Fitting a nanobody to a pyridoxamine 5'-phosphate oxidase family protein

The surface this nanobody covers on its target, a pyridoxamine 5'-phosphate oxidase family protein from Actinomycetota, includes a stretch of strand, a charged loop leading into a helix, and another loop carrying aromatic residues and a proline. None of these binders has been made or tested, and all structures and outcomes are predictions.

The target sequence is: MLDPQIRDLAQAKNFAALTVIPASGHPMTHVMWVDADDEHILINTDIDRAKAKAMDADPRVTVAIWDAENPYRYAEVRGRVVSSVAGQEAADHINKLAGKYVGGPYTFGPTDSRVLYRIEPIRQRMM

The starting nanobody is: QVQLVETGGGLVQPGGSLRLSCTASGFTDSDARENWVRQAPGKGLEWLSGISVDTGRTYYADSVKGRFTISRDNAKNTLYLQMNSLQPDDTAVYFCAREDISSPNLIYVYWGQGTQVTVSS

Computed backbone of the complex, before any changes:
Amino acid sequence: MLDPQIRDLAQAKNFAALTVIPASGHPMTHVMWVDADDEHILINTDIDRAKAKAMDADPRVTVAIWDAENPYRYAEVRGRVVSSVAGQEAADHINKLAGKYVGGPYTFGPTDSRVLYRIEPIRQRMM
Amino acid sequence: QVQLVETGGGLVQPGGSLRLSCTASGFTDSDARENWVRQAPGKGLEWLSGISVDTGRTYYADSVKGRFTISRDNAKNTLYLQMNSLQPDDTAVYFCAREDISSPNLIYVYWGQGTQVTVSS
Repeated sequence: MLDPQIRDLAQAKNFAALTVIPASGHPMTHVMWVDADDEHILINTDIDRAKAKAMDADPRVTVAIWDAENPYRYAEVRGRVVSSVAGQEAADHINKLAGKYVGGPYTFGPTDSRVLYRIEPIRQRMM
Repeated sequence: QVQLVETGGGLVQPGGSLRLSCTASGFTDSDARENWVRQAPGKGLEWLSGISVDTGRTYYADSVKGRFTISRDNAKNTLYLQMNSLQPDDTAVYFCAREDISSPNLIYVYWGQGTQVTVSS
């Protein structure tokens, strides 16, 4: 179960660093918008992106989330991808994220190529 | 130094065609999407089309499907937009834009200066 403090950090307007393992085996880290529900960290990305391909092939991820108002307050979640969903659910979710981060719907690209990844926490720390 | 430069705008009559070009320089990363975005007078930004630099997969807004075609010449690092059956409500400044691989689900980090397309009799 996701730590409620970490859920709250992910649901607030904070950025996350997502680390994935591509086929080369060398970790790749990208700064991402982030969300959570009571059980999972939620990441929405485009099916074309290298991070999506990596998560599809290797479910091991690490997510670091920092408080935008106090960067010394941060969390690390070692997790695994347990599901991915495309279609309307992913499109609705990227629009929800756009509302949080930019104040309106997602107008910067197609929503029909979006994938929503659910990440189960294996180990989680709040600093 | 990264740069995007658009060309090919101009004045056309309704029903006409234009081809826009955008030359990219200084980018070393192919895990990116290049896009065409327009802004009509007094309106917000409207995403029109995108292409994945590494796969060539194309995407279109419903408003332009069947009329506009995106393509990329990877040898020249040049993005194109073929616009057919232009109507007065296609009048706008057209921008090419590129996502930064390292930024969050942010919109376009790199923008050209834009090129004006005017459709009128």

Numbering runs sequentially along each chain, without an antibody scheme. The binder's CDR1 and CDR2 face the charged segment, target Asp46 to Ala50. CDR3 reaches across target His30 to Trp33 and also meets Arg49 and Phe108, while framework Trp47 lies against target Phe108 to Pro110. Each design is made from, and compared with, the current lead, initially this starting nanobody.

What does N105I do in CDR3? The design ranks worse. Binder Asn105 rests against target Trp33 and hydrogen-bonds to the backbone of target Asn44. An isoleucine side chain cannot make that bond, which may explain the drop, but the variant cannot be placed reliably on the target.

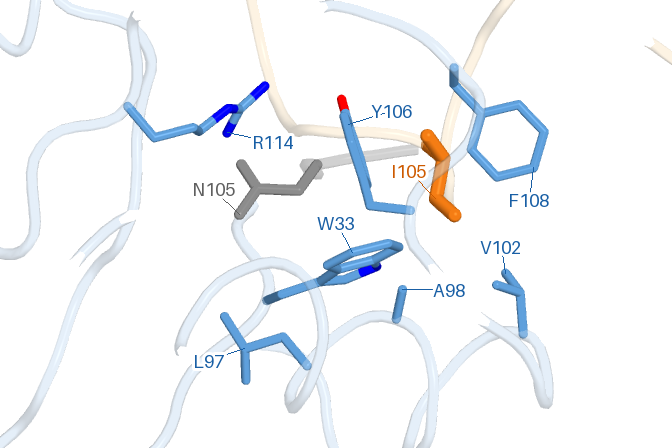
N105I laid onto the earlier pose near target Trp33, Tyr106 and Phe108, with the old side chain gray, the new one orange and target residues blue. Dashes in these pictures mark polar contacts in a single prediction; a bond that most other predictions lack is treated as absent in the text.

How does P104A, one position back, compare? It ranks about the same and is not kept. Binder Pro104 sits against target Val31 and Met32, whereas alanine only grazes these and target Phe15 and Trp33. The looser contact appears to cost little.

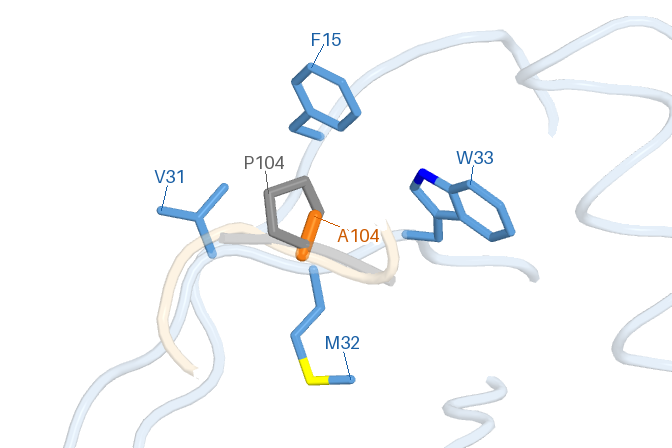
P104A beside target Phe15, Val31, Met32 and Trp33.

What follows from S102K + I107L, both in CDR3? By the model, this design is less likely to bind. In the current lead, Ser102 brushes target His30 and Ile107 leans on target Phe108. The variant's placement is uncertain, so neither the added charge nor the shifted branching can be singled out.

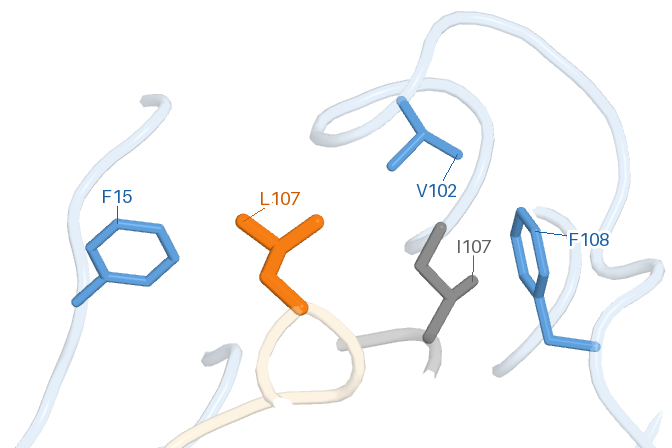
I107L laid onto the earlier pose, with target Phe15, Val102 and Phe108.

In CDR2, what is the effect of Y59R? The ranking is worse. Binder Tyr59 hydrogen-bonds to target Asp48 and lies against target Pro110 and Ser113. Arginine might seem a natural partner for aspartate, but no dependable binding arrangement emerges. A flat ring with a polar tip probably fits this spot better.

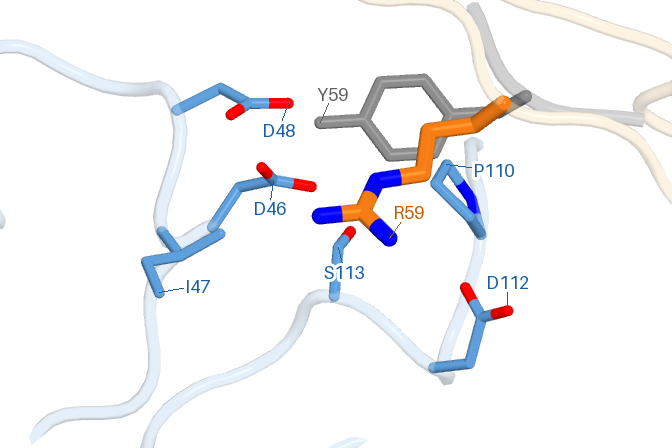
Y59R near target Asp48, Pro110, Asp112 and Ser113.

Where does D100P leave the design? It ranks worse, with no clear placement on the target. Binder Asp100, in CDR3, hardly reaches target Arg49, so its contacts explain little. Proline restricts the backbone and may disturb the loop's shape.

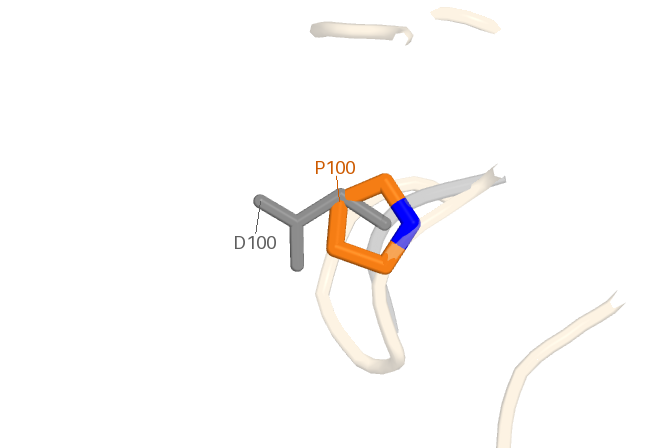
D100P, with no target residue close enough to be drawn.

What about R57K + S103R? The model makes binding less likely. Arg57 in CDR2 lies against target Asp48, and Ser103 in CDR3 skims target Val31. The new contacts cannot be read with confidence, and either edit could be responsible.

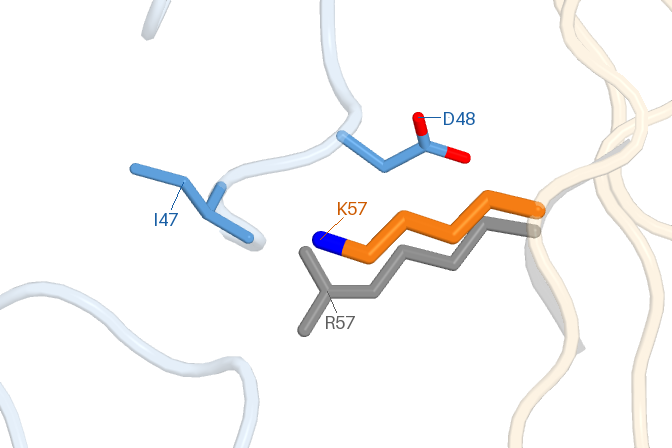
R57K next to target Ile47 and Asp48.

How does I101A fare in CDR3? It ranks better and becomes the current lead. Binder Ile101 rests on target His30, whereas Ala101 uses its backbone to hydrogen-bond to target His30, Arg49 and Lys51. Trimming the side chain plausibly lets the main chain approach these polar groups.

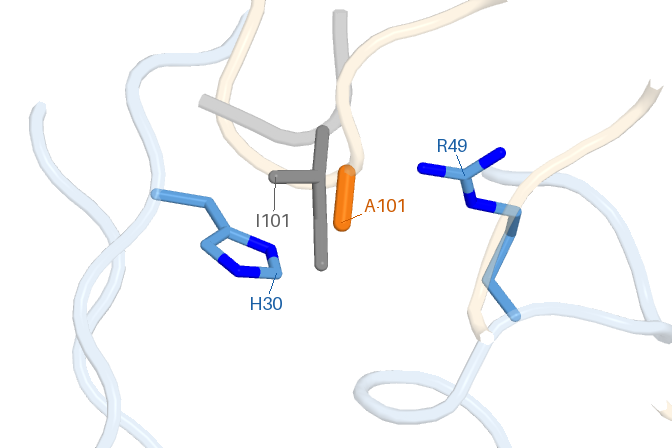
I101A beside target His30 and Arg49.

With Ala101 in place, what does D31F + L106V do? This design ranks far worse. Asp31 in CDR1 forms a salt bridge with target Arg49 and a hydrogen bond to the backbone of target Ala50. Phenylalanine gives these up and meets target Lys53. In CDR3, Val106 contacts target Tyr106 and Phe108, where Leu106 has no steady partner.

Some contacts appear elsewhere, but binder Tyr59 loses its bond to target Asp48, and binder Ala101 its bonds to target His30 and Lys51. Removing the aspartate is a plausible cause, though the edits are not separated.

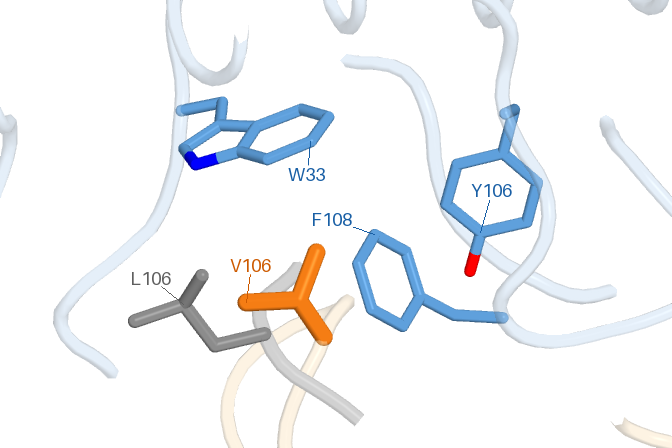
L106V near target Trp33, Tyr106 and Phe108.

What comes of T55H in CDR2? The ranking is essentially unchanged, and the current lead stays. Binder Thr55 only skims target Asp48 and Lys53. Histidine settles against the former and hydrogen-bonds to the latter, while binder Ser52 gains a bond to target Asp48. The extra contacts bring no evident benefit.

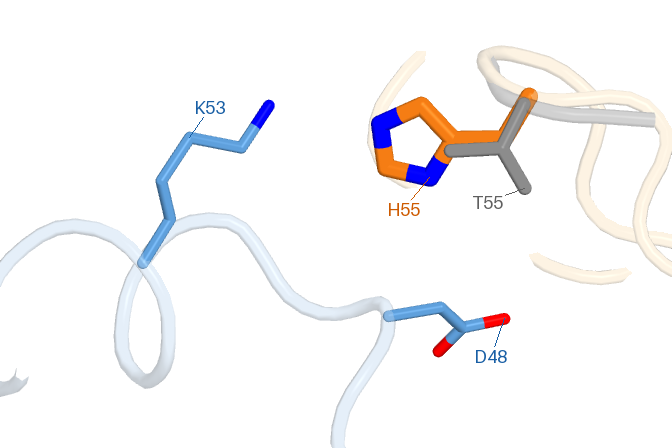
T55H with target Asp48 and Lys53.

How does S52Y + E99D compare? It ranks far better, and both edits are carried forward. In CDR2, Ser52 scarcely reaches target Asp48, but Tyr52 covers target Asp46 and Asp48 and hydrogen-bonds to Asp46. In CDR3, the shorter Asp99 keeps the salt bridge that Glu99 makes with target Arg49.

Binder Arg33 also gains a hydrogen bond to the backbone of target Phe108, and binder Thr55 now bonds to target Asp48. Tyrosine seems to fill a gap beside the acidic residues, although the shorter acid may contribute too.

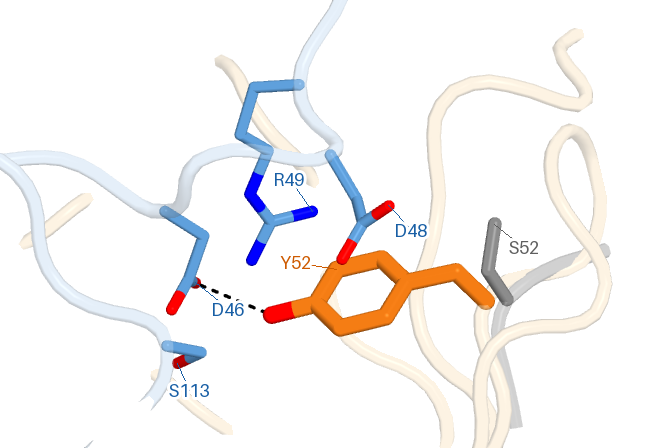
S52Y near target Asp46, Asp48, Arg49 and Ser113.

What happens with A32W + Y59T? The design is far less likely to bind, by the model. Position 32 in CDR1 only grazes target Arg49 with either side chain. Binder Thr59 still meets target Pro110 but lacks tyrosine's bond to target Asp48 and its contact with Asp112 and Ser113. Binder Thr55 also lets go of target Asp48. Together with Y59R, this suggests that tyrosine's reach and shape matter here.

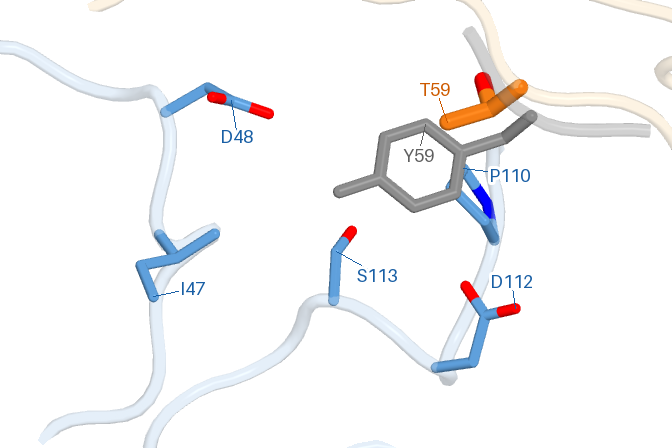
Y59T among target Asp48, Pro110, Asp112 and Ser113.

And Y52V + S103W? It ranks far worse. Binder Val52 touches target Asp48 but loses tyrosine's hold on target Asp46, and the hydrogen bonds recently gained by binder Arg33 and Thr55 disappear. Binder Trp103, like serine, merely brushes target Val31. The losses point toward position 52, without clearing the bulky tryptophan.

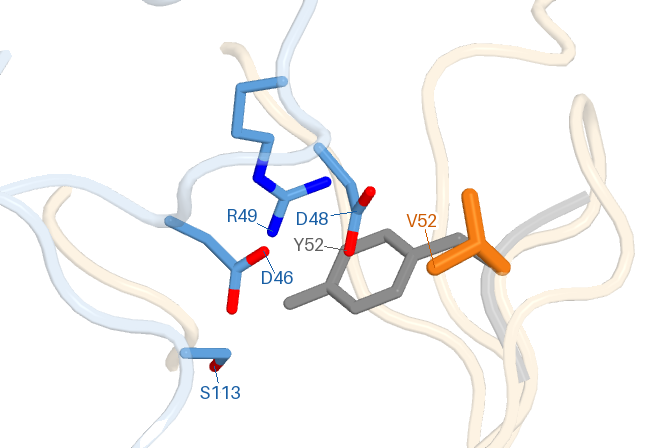
Y52V near target Asp46, Asp48, Arg49 and Ser113.

What do the aromatic edits A101Y + I107F do in CDR3? The design ranks level with the current lead and is not adopted. Binder Tyr101 lies against target Arg49 in place of alanine's backbone bonds to target His30 and Lys51. Binder Ile107 has no steady contact in this lead, whereas Phe107 meets target Trp33, Tyr106 and Phe108. A gain at one position may offset a loss at the other.

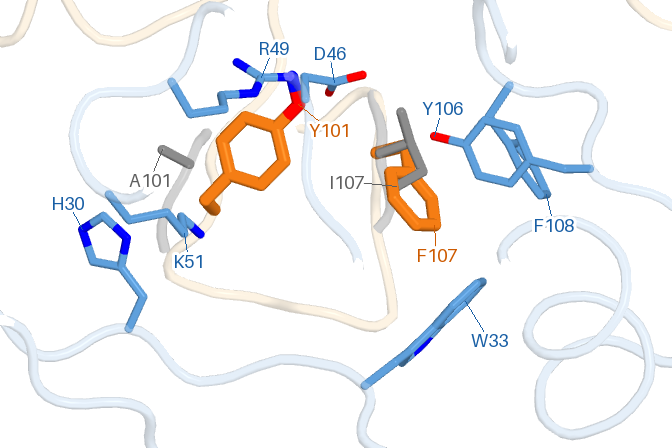
A101Y + I107F with target His30, Trp33, Arg49, Lys51, Tyr106 and Phe108.

Where does D99L + S102N land? It ranks far worse than the current lead. Binder Leu99 cannot form aspartate's salt bridge to target Arg49 and only skims target Phe108. Binder Asn102 loses serine's contact with target His30, and the backbone bonds of binder Ala101 go too. The salt bridge may help hold this stretch of CDR3 in place, though either edit could loosen it.

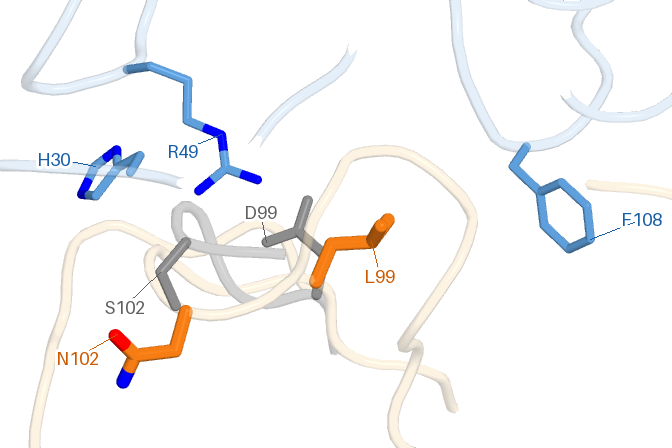
D99L + S102N with target His30, Arg49 and Phe108.

What is the result of A101D + P104W? Binding becomes far less likely, by the model. Binder Asp101 trades alanine's backbone bonds for salt bridges with target Arg49 and Lys51. Binder Pro104 lies along target Val31, Met32 and Trp33, while tryptophan meets target Phe15 and Val31. A poorer fit along the strand, or the cost of burying a charge, may outweigh the new charge pairing.

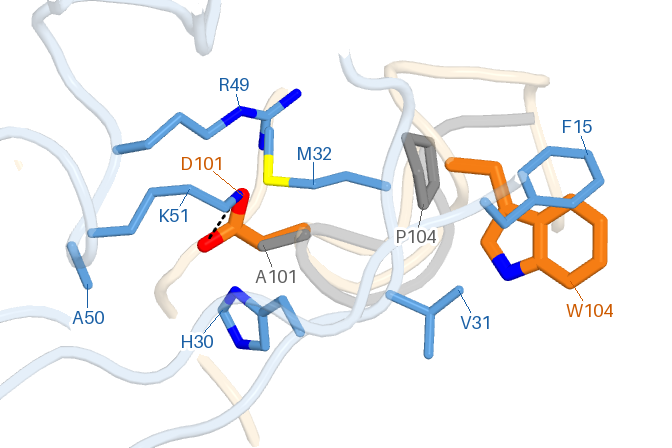
A101D + P104W with target Phe15, Val31, Met32, Arg49 and Lys51.

How does L106G + Y108L fare, further along CDR3? It ranks better and takes over as the current lead. Binder Gly106 lightly touches target Arg49, Tyr106 and Phe108, where leucine has no steady contact. Binder Leu108 only grazes target Phe108, giving up tyrosine's close contact and its bond to that residue's backbone.

These local changes do not explain the gain. Elsewhere, binder Arg33 now meets target Pro110 and binder Asn105 reaches target Ile94, so the pair may let the nanobody settle differently.

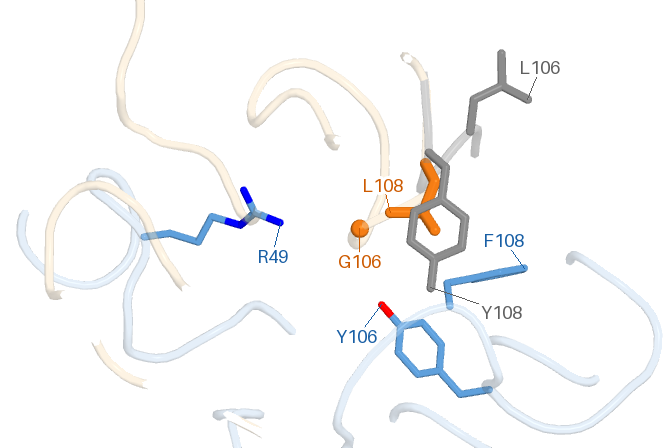
L106G + Y108L with the old binder laid onto the new pose, near target Arg49, Tyr106 and Phe108.

What does D31W + T55Y bring? The design ranks far worse. Binder Trp31 loses aspartate's bond to the backbone of target Ala50 and hardly reaches target Arg49. Binder Tyr55 loses threonine's bond to target Asp48, only brushing it and target Lys53. Binder Ala101 also loses its bond to target His30. Large rings seem poor substitutes for these short polar side chains, though their separate costs are unknown.

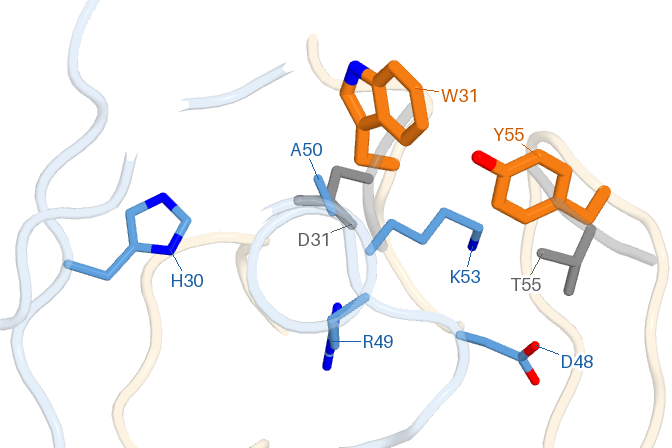
D31W + T55Y with target Asp48, Arg49, Ala50 and Lys53.

The best design overall carries S52Y + E99D + I101A + L106G + Y108L. It ranks far better than the start, and its interface is predicted with confidence.

Its sequence is: QVQLVETGGGLVQPGGSLRLSCTASGFTDSDARENWVRQAPGKGLEWLSGIYVDTGRTYYADSVKGRFTISRDNAKNTLYLQMNSLQPDDTAVYFCARDDASSPNGILVYWGQGTQVTVSS

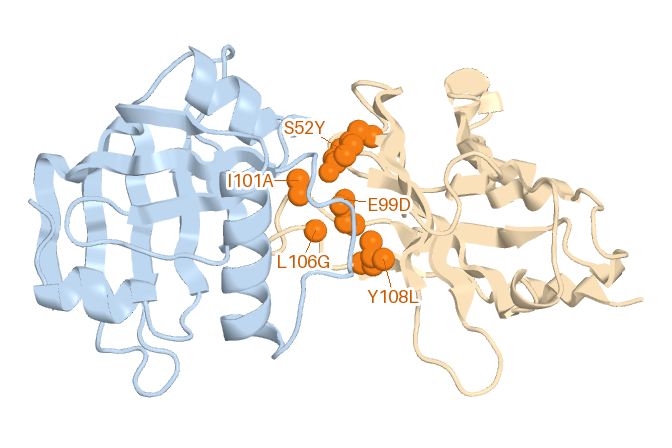
The whole final complex, with the target pale blue, the binder pale orange and side chains that differ from the start as orange spheres.

At the target's charged segment, the predictions favor polar partners of suitable reach. Binder Tyr52 and Tyr59 combine ring contact with hydrogen bonds to target Asp46 and Asp48, respectively. Thr55 also bonds to target Asp48, though histidine is tolerated there in an earlier lead. Binder Asp99 pairs with target Arg49, and binder Asp31 bonds to the backbone of target Ala50. Binder Arg33 and Arg57 add salt bridges and Trp47 covers the target's Phe108 loop, although no design isolates their contributions.

Along the target's strand, the predictions favor a close-lying CDR3, with alanine at 101 offering its backbone, a compact proline or alanine at 104, and asparagine at 105 bonding to the target's main chain. A hydrophobic residue at binder 107 suits target Phe108, and binder Gly106 and Leu108 are favored as a pair.

The predictions disfavor isoleucine at binder 105 and proline at 100, along with designs that put a large ring at 31 or 104, remove the acid at 99, or replace the tyrosine at 52 or 59, though much of that evidence comes from paired edits. Above all, they favor keeping the polar network around target Asp46 to Lys51 intact.